# Antibody variants against Arabidopsis POT1C

The target was Protection of telomeres protein 1c (POT1C) from Arabidopsis thaliana: MAKKRDSPKLIKIKDAIKLINQEVSLIGIVLEQREPKQCRNNDWICTLRIIDDTYPSPGLTVNVYSRTLEQLPQIKNHDDMILFTRIKMQTFDSGKRVNAACSRWVSSFALFEGEDLILHADEDTSAVFVWDGTDAPPASILAK

The starting binder was an antibody Fv: VH: QLQLQESGPGLVKPSETLSLTCTVSGDSISSSSYNWGWIRQPPGKGLEWIGEIYHSGSTLYNPSLKSRVTISVDTSKNQFSLKLSSVTAADTAVYYCARETTYDEYYGDYWFDYWGQGTLVTVSS VL: SYVLTQPPSVSVAPGQTARITCGGNNIDYTSVHWYQQPPGQAPVVVVFYDEDEPSGIPERFSGSNSGNTATLTISRVEAGDEAVYYCQVYDSSSDHYVFGGGTKLTVL

The predicted pose of the binder on its target:
Amino acid sequence: MAKKRDSPKLIKIKDAIKLINQEVSLIGIVLEQREPKQCRNNDWICTLRIIDDTYPSPGLTVNVYSRTLEQLPQIKNHDDMILFTRIKMQTFDSGKRVNAACSRWVSSFALFEGEDLILHADEDTSAVFVWDGTDAPPASILAK
Amino acid sequence: QLQLQESGPGLVKPSETLSLTCTVSGDSISSSSYNWGWIRQPPGKGLEWIGEIYHSGSTLYNPSLKSRVTISVDTSKNQFSLKLSSVTAADTAVYYCARETTYDEYYGDYWFDYWGQGTLVTVSS
Amino acid sequence: SYVLTQPPSVSVAPGQTARITCGGNNIDYTSVHWYQQPPGQAPVVVVFYDEDEPSGIPERFSGSNSGNTATLTISRVEAGDEAVYYCQVYDSSSDHYVFGGGTKLTVL
């Protein structure tokens, strides 16, 4: 079968911050969302700060890009979870800080509101939940 | 450690060309992480952005000055330069060079995280 | 082109909180950067991207950006904070960086 598999394995944030200039997939709890900004190229950005059990402080900053304001993640609750697929790890501030970029064509996200799953990657449902191709998503991650 | 140092004549006659050089130490001027800019401040007045040169070699200039401004780079000397032609007394200012950085090179929104100490250029006959 | 409006001066007593505003239409859709310029010195960035601080800047410097106003807040003001403060944005309509007119902070 052609490989074109669409779900890379999830990794923990503590491991992701070591993978500079690489694409990673991860899940985290949204601690904050900054107000949307318009970029120089007229795309939109919002900035999230997310955590997981391995990196509860200071959290990972993720810049999410979209063509329109309405396509940005709409965080409604403090305990909302977000799954990122193929976000690029990068540094700034002379290499002292790490963030990630969720591009509008290479990356994707799925927002989980409270305890329920709310799939934002509507066309790639299988890609969102394939942890490693052999296991169902851990119940502990979904409960979190 | 990063250091930016402006150099050039402190007195320029009207109608001549103001020419300044910024020498960069502690970082490479061709690094893809940074762009390099010029800002000026007339005595007792605010800051005015003049222009910048991107790490790619492309330039962007303040529209009000664009017809008179050239910014260039000399990678062999780790320097970048400002030329402002046809100067008048209104061009008397402290001239700063600065490093520009961003959190994302594709975003294009930059701030000036290191500044030179500035050099006063007086335009007078 | 895009205009940033700052009050010309702000005075506060030592230990108090100073708030320096930067007004612009839809400024909350832009990223705002703040610079401190002590008398006779070059500017130093104290806040970037609305609310982020460079390493080495005291935590008592903070920023916010909402609606048509960005604000630099300096809590527990010290005499050494006396300076002119500039806000800065990028104006995409004219492709250049715009500084506010500056606000002189006086500590009385």
């Amino acid at each position: 079968m052609a490989k074109k598999r669409d779900s890379p394995k999830l990794i923990k944030i503590k491991d992701a911050i070591k993978l500079i200039n690489q694409e990673v997939s991860l899940i985290g709890i949204v601690l904050e969302q900054r107000e949307p900004k318009q970029c120089r190229n007229n795309d939109w950005i919002c900035t999230l700060r997310i955590i997981d059990d391995t990196y509860p402080s200071p959290g990972l900053t993720v810049n999410v890009y979209s063509r329109t304001l309405e396509q940005l993640p709409q965080i409604k609750n403090h305990d909302d979870m977000i799954l990122f697929t193929r976000i690029k790890m990068q540094t700034f501030d002379s290499g002292k800080r790490v963030n990630a970029a969720c591009s509008r064509w290479v990356s994707s996200f799925a927002l989980f509101e409270g305890e329920d799953l709310i799939l934002h990657a509507d066309e790639d449902t299988s890609a969102v939940f394939v942890w490693d191709g052999t296991d169902a998503p851990p119940a502990s991650i979904l409960a979190k | 450690q990063l250091q930016l140092q402006e150099s050039g004549p402190g007195l320029v006659k009207p109608s001549e060309t103001l020419s300044l050089t910024c020498t960069v130490s502690g970082d490479s001027i061709s690094s893809s992480s940074y762009n390099w800019g010029w800002i000026r401040q007339p005595p007792g007045k605010g800051l005015e952005w003049i222009g910048e040169i991107y790490h790619s070699g492309s330039t962007l200039y303040n529209p009000s000055l664009k017809s008179r401004v050239t910014i260039s780079v000399d990678t062999s000397k780790n320097q970048f330069s400002l030329k402002l032609s046809s100067v008048t007394a209104a061009d008397t200012a402290v001239y700063y060079c600065a490093r520009e950085t961003t959190y994302d090179e594709y975003y294009g929104d930059y701030w000036f995280d290191y500044w030179g100490q500035g050099t006063l250029v007086t335009v007078s006959s | 082109s895009y205009v940033l409006t700052q009050p010309p001066s702000v005075s506060v007593a030592p230990g108090q909180t100073a708030r320096i505003t930067c007004g612009g239409n839809n400024i909350d859709y832009t990223s705002v950067h703040w610079y401190q310029q002590p008398p006779g010195q070059a500017p130093v960035v104290v806040v970037f991207y609305d609310e982020d601080e460079p390493s080495g800047i005291p935590e008592r410097f903070s920023g916010s950006n909402s609606g048509n106003t960005a604000t630099l807040t300096i809590s527990r003001v010290e005499a050494g904070d006396e300076a002119v403060y500039y806000c800065q944005v990028y104006d995409s309509s004219s492709d250049h960086y715009v500084f506010g007119g500056g606000t002189k902070l006086t500590v009385l």

Binder residues carry H: or L: for the heavy or light chain, and target residues have no prefix. Numbering is sequential along each chain and follows no antibody scheme.

The site lay mostly on strands of the target. It offered nonpolar and aromatic side chains (C39, I45, Y65, F92) and basic ones (R34, K37, R97), with R40 and S94 on loops. The starting Fv could not be placed reliably on the target. Every structure and outcome here is a computed view of the interface, not a laboratory measurement. Each candidate was compared with the parent sequence, meaning the best design up to that point.

1. Per the predictions, H:Y107L/L:Y49W appeared to be neutral for binding. In the modelled complex, H:L107 in CDR-H3 rested against C39, and L:W49 in CDR-L2 against I45. These nonpolar contacts brought no clear advantage over the start, and neither mutation was kept.

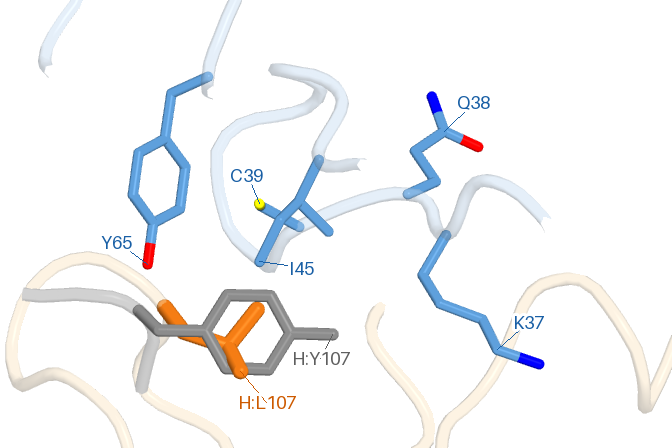
H:Y107L is shown near C39, I45 and Y65, with the old side chain gray, the new one orange and target residues blue. Only one of the repeated predictions is pictured each time, with dashes for its possible hydrogen bonds; the text counts only contacts that most of the models share.

2. L:T30Y/L:S31W was flagged for a possible loss of predicted affinity. Two small polar side chains in CDR-L1 became bulky aromatics. Neither this candidate nor the start had a dependable pose, so contacts could not explain the decline. The pair was dropped.

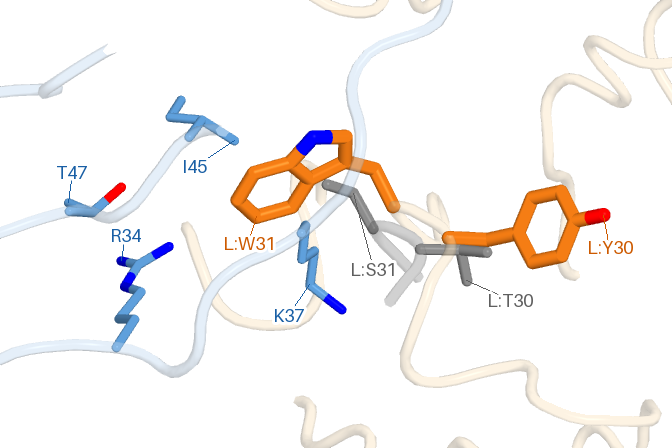
L:T30Y/L:S31W is shown with R34, K37, I45 and T47.

3. H:Y107F/L:E53R was predicted to make the binder stick more tightly. A defined pose emerged, with H:F107 lying against C39, I45 and Y65, and L:R53 in CDR-L2 making a backbone hydrogen bond to R97. A ring without a hydroxyl plausibly suited that largely nonpolar patch, but the mutations came together and neither could take sole credit. Both entered the parent sequence.

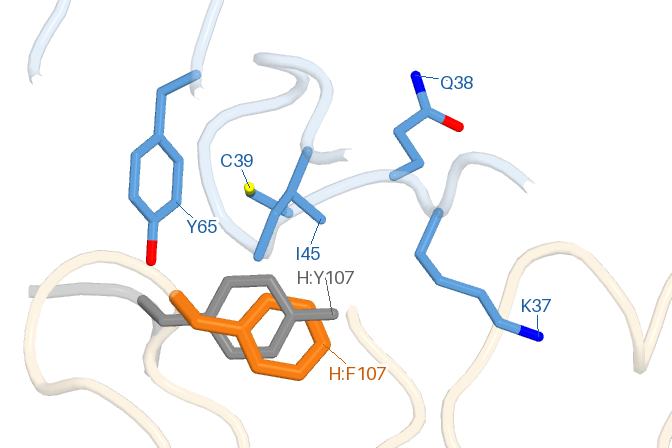
H:Y107F is shown with K37, Q38, C39, I45 and Y65.

4. With H:F107L, the binder was predicted to rank far below the parent sequence. Phenylalanine had spanned C39, I45 and Y65, whereas the leucine candidate had no reliable placement. Leucine had reached only C39 in candidate 1, which suggested that this patch needed a broad, flat ring as well as hydrophobicity. H:F107 stayed.

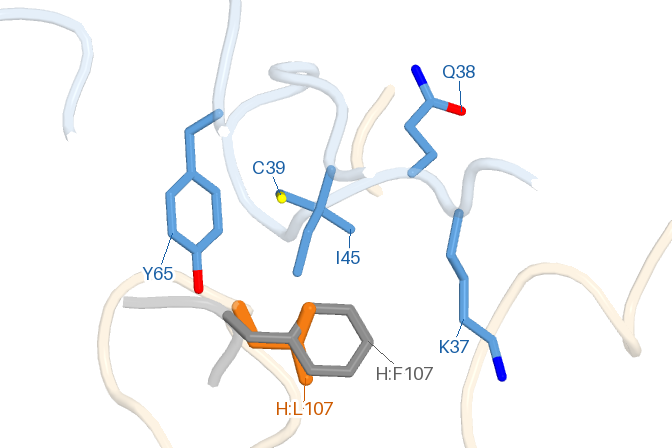
H:F107L is shown with K37, Q38, C39, I45 and Y65.

5. In the modelling, L:D52K appeared to compromise binding severely. The CDR-L2 aspartate had formed a salt bridge with R34, and after the charge reversal the pose became uncertain. Lysine probably replaced an attraction with a repulsion, and the aspartate was retained.

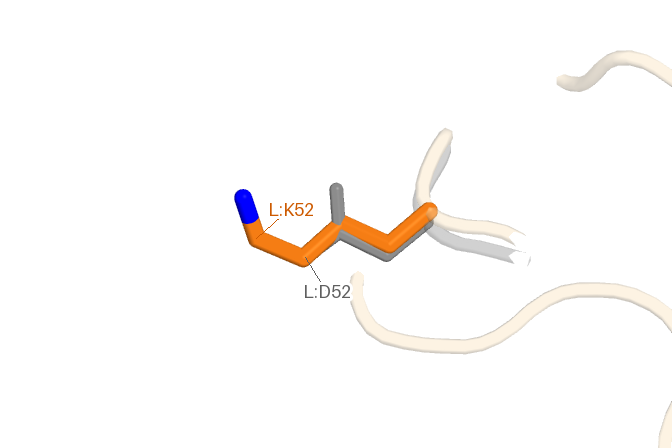
L:D52K is shown with the old binder laid onto the new pose and no target residue close enough to draw.

6. H:Y103F was flagged for a large gain in predicted affinity. This CDR-H3 ring kept its packing against N63 and F92 and its backbone hydrogen bond to N99, but exchanged T61 for I45. Elsewhere, L:Y49 gained a backbone hydrogen bond to R34. Removing the hydroxyl may have let the ring settle toward nonpolar I45, which H:F107 also touched. The mutation was carried forward.

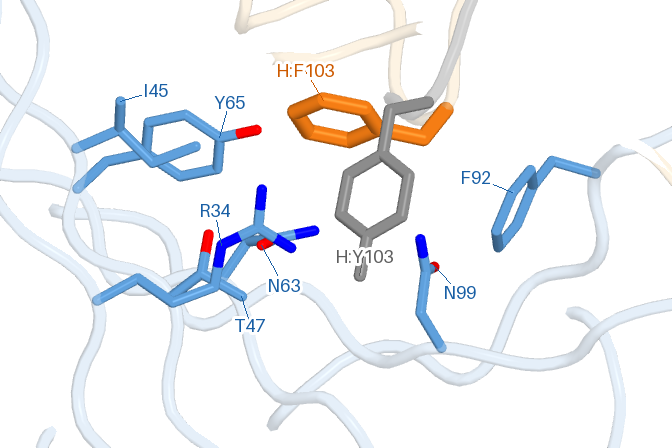
H:Y103F is shown among target residues including I45, N63, F92 and N99.

7. Put simply, L:D28Q was expected to leave the binder sticking much as before. Both residues at this CDR-L1 position made a backbone hydrogen bond to K37, a contact that apparently did not require aspartate. H:F107 gained packing against K37, while the H:R99 hydrogen bond to S94 disappeared, as did packing of H:D104 against Y65 and L:F48 against F92. The parent sequence was unchanged.

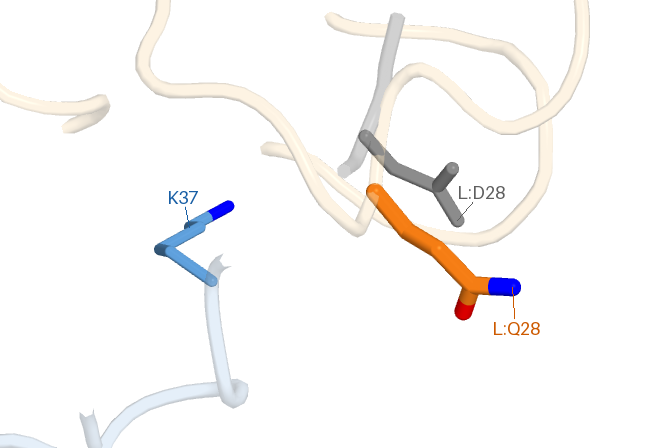
L:D28Q is shown beside K37.

8. With H:L60W, the binder was predicted to rank alongside the parent sequence. Like leucine, tryptophan at this CDR-H2 position only grazed R40. H:E52 gained a salt bridge with R40 and L:S92 a hydrogen bond to N42. However, the hydrogen bonds from H:Y54 to R40 and H:R99 to S94 were lost, along with the contact between L:F48 and F92. Gains and losses may have cancelled, and tryptophan was not adopted.

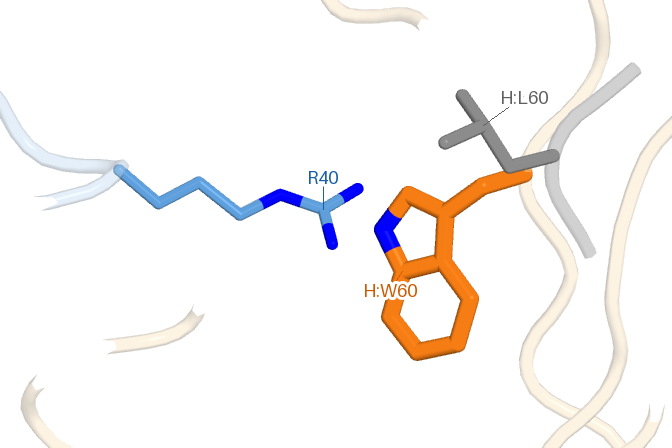
H:L60W is shown beside R40.

9. Per the predictions, H:L60Y appeared to boost binding. Tyrosine also made little contact with R40. Again H:E52 gained its salt bridge and H:R99 lost its bond to S94, but this time H:Y54 and L:F48 kept their contacts. The benefit was therefore probably indirect, with tyrosine supporting the polar network around R40 less disruptively than tryptophan. H:Y60 joined the parent sequence.

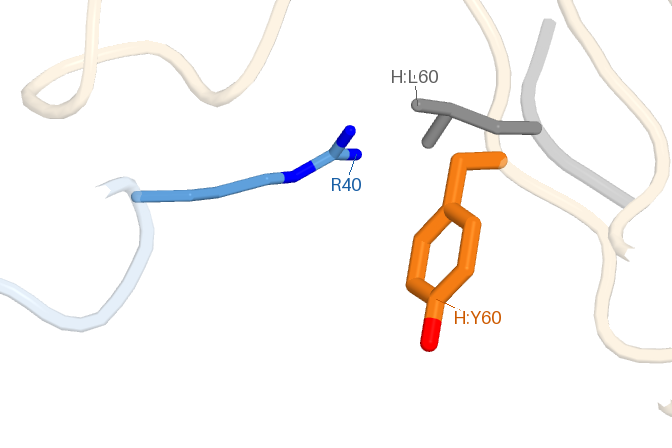
H:L60Y is shown beside R40.

10. L:F48L was flagged for a large loss of predicted affinity. This framework phenylalanine had leaned against F92, and with leucine no trustworthy pose remained. Candidates 7 and 8 had lost the same contact at no net cost, so that loss alone was an insufficient explanation. The ring may also have braced the neighbouring binding loops, and it was retained.

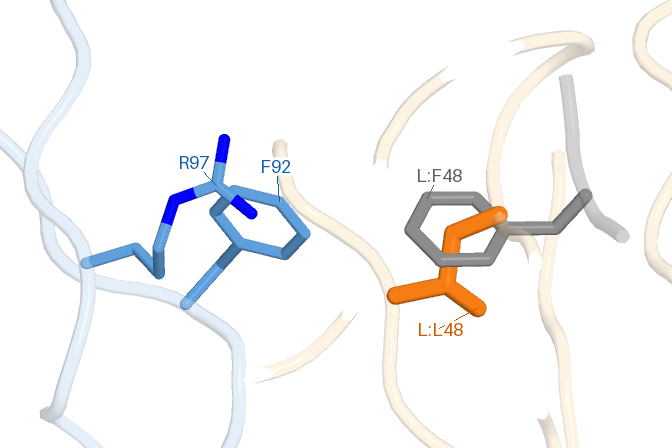
L:F48L is shown with F92 and R97.

11. H:T102V was predicted to make the binder stick far less tightly. The threonine had only brushed F92, yet the valine candidate could not be placed with confidence. Target contacts did not explain this. Because valine is nearly the same size but lacks the hydroxyl, one possibility was that threonine helped hold CDR-H3 in shape. H:T102 stayed.

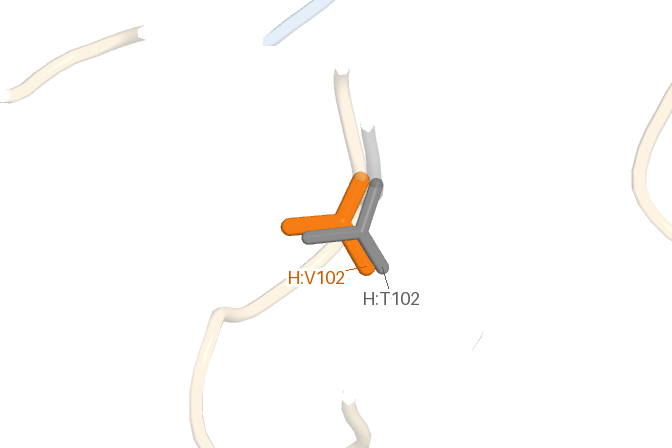
H:T102V is shown with no target residue near enough to draw.

12. With H:F103M, the binder was expected to rank below the parent sequence. Methionine preserved the contact with F92 and the backbone hydrogen bond to N99, but gave up I45 and N63. New hydrogen bonds ran from H:Y34 to the S94 backbone, H:R99 to S94 and H:D104 to Q90. They apparently could not make up for the wider coverage of a rigid ring, and phenylalanine was kept.

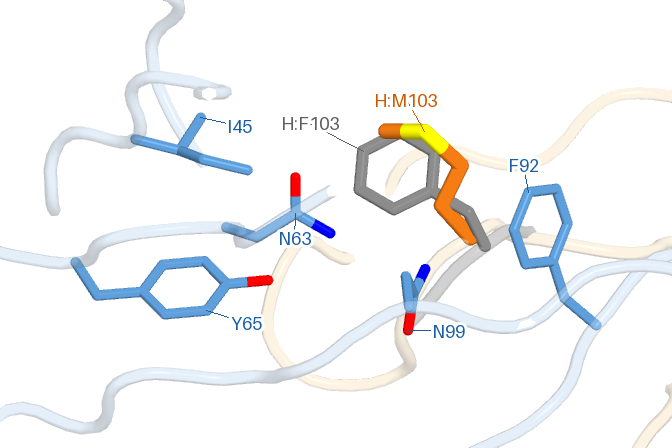
H:F103M is shown with I45, N63, Y65, F92 and N99.

13. As modelled, L:Y49E/L:D50Q appeared to compromise binding heavily. In CDR-L2, L:Y49 had lain against R34, made a backbone hydrogen bond to it and hydrogen-bonded to T47, while L:D50 had formed a salt bridge with K37. The double mutant had no settled pose. Losing the ring, the salt bridge or both could have been responsible, and the pair was discarded.

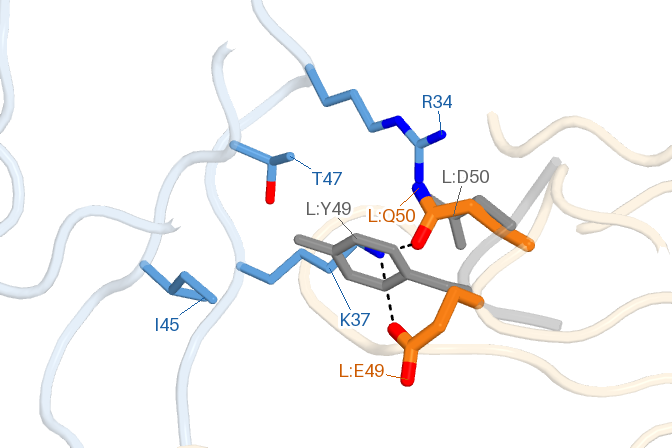
L:Y49E/L:D50Q is shown with R34, K37, I45 and T47.

14. H:Y34K was flagged as making little difference to predicted affinity. The CDR-H1 tyrosine had hydrogen-bonded to S94, whereas lysine found no consistent partner on the target, and L:F48 lost contact with F92. The bond to S94 thus seemed dispensable, but lysine offered no advantage and was not adopted.

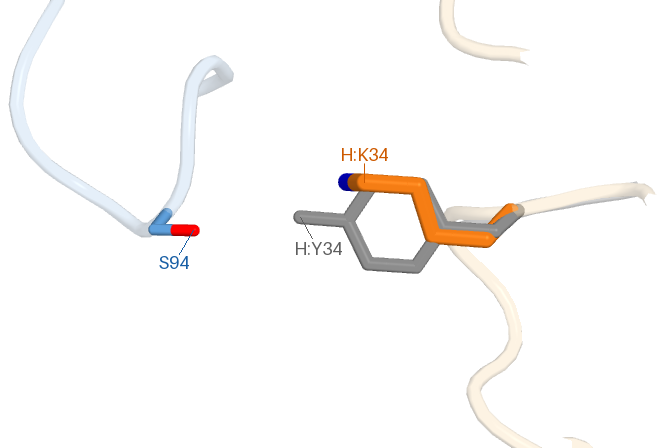
H:Y34K is shown beside S94.

The best design overall was candidate 9, which carried H:L60Y/H:Y103F/H:Y107F/L:E53R. It had a confidently modelled interface and was predicted to bind far better than the start.

Its sequence was: VH: QLQLQESGPGLVKPSETLSLTCTVSGDSISSSSYNWGWIRQPPGKGLEWIGEIYHSGSTYYNPSLKSRVTISVDTSKNQFSLKLSSVTAADTAVYYCARETTFDEYFGDYWFDYWGQGTLVTVSS VL: SYVLTQPPSVSVAPGQTARITCGGNNIDYTSVHWYQQPPGQAPVVVVFYDEDRPSGIPERFSGSNSGNTATLTISRVEAGDEAVYYCQVYDSSSDHYVFGGGTKLTVL

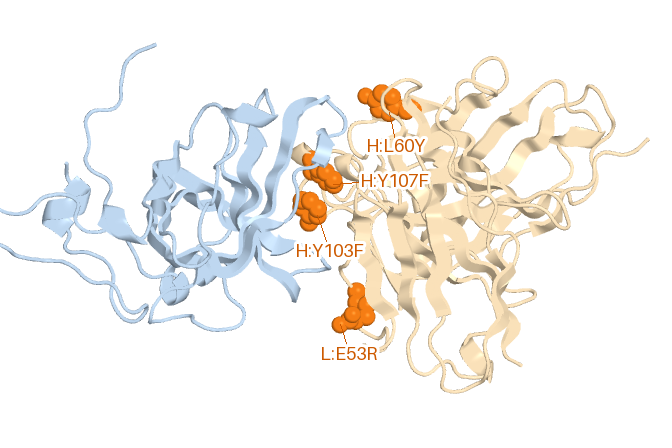
The whole final complex is shown with the target pale blue, the binder pale orange and side chains that differ from the start as orange spheres.

For this target, the predictions favored phenylalanines at H:103 and H:107, sharing I45 and together covering C39, N63, Y65 and F92. Around that core they favored acids facing basic residues: L:D52 with R34, L:D50 with K37 and H:E52 with R40. Of these, only L:D52 was tested alone. Tyrosines added to the polar contacts, with L:Y49 at R34 and T47, and H:Y54, L:Y90 and L:Y97 at R40. Tyrosine was also preferred at H:60, despite making little contact itself.

L:28 and H:34 each tolerated the one substitution tried. The predictions argued against leucine at H:107, methionine at H:103, a positive charge at L:52, paired bulky aromatics at L:30 and L:31, and replacing L:Y49 and L:D50 together. They also favored keeping L:F48 and H:T102, which mattered far more than their sparse target contacts suggested.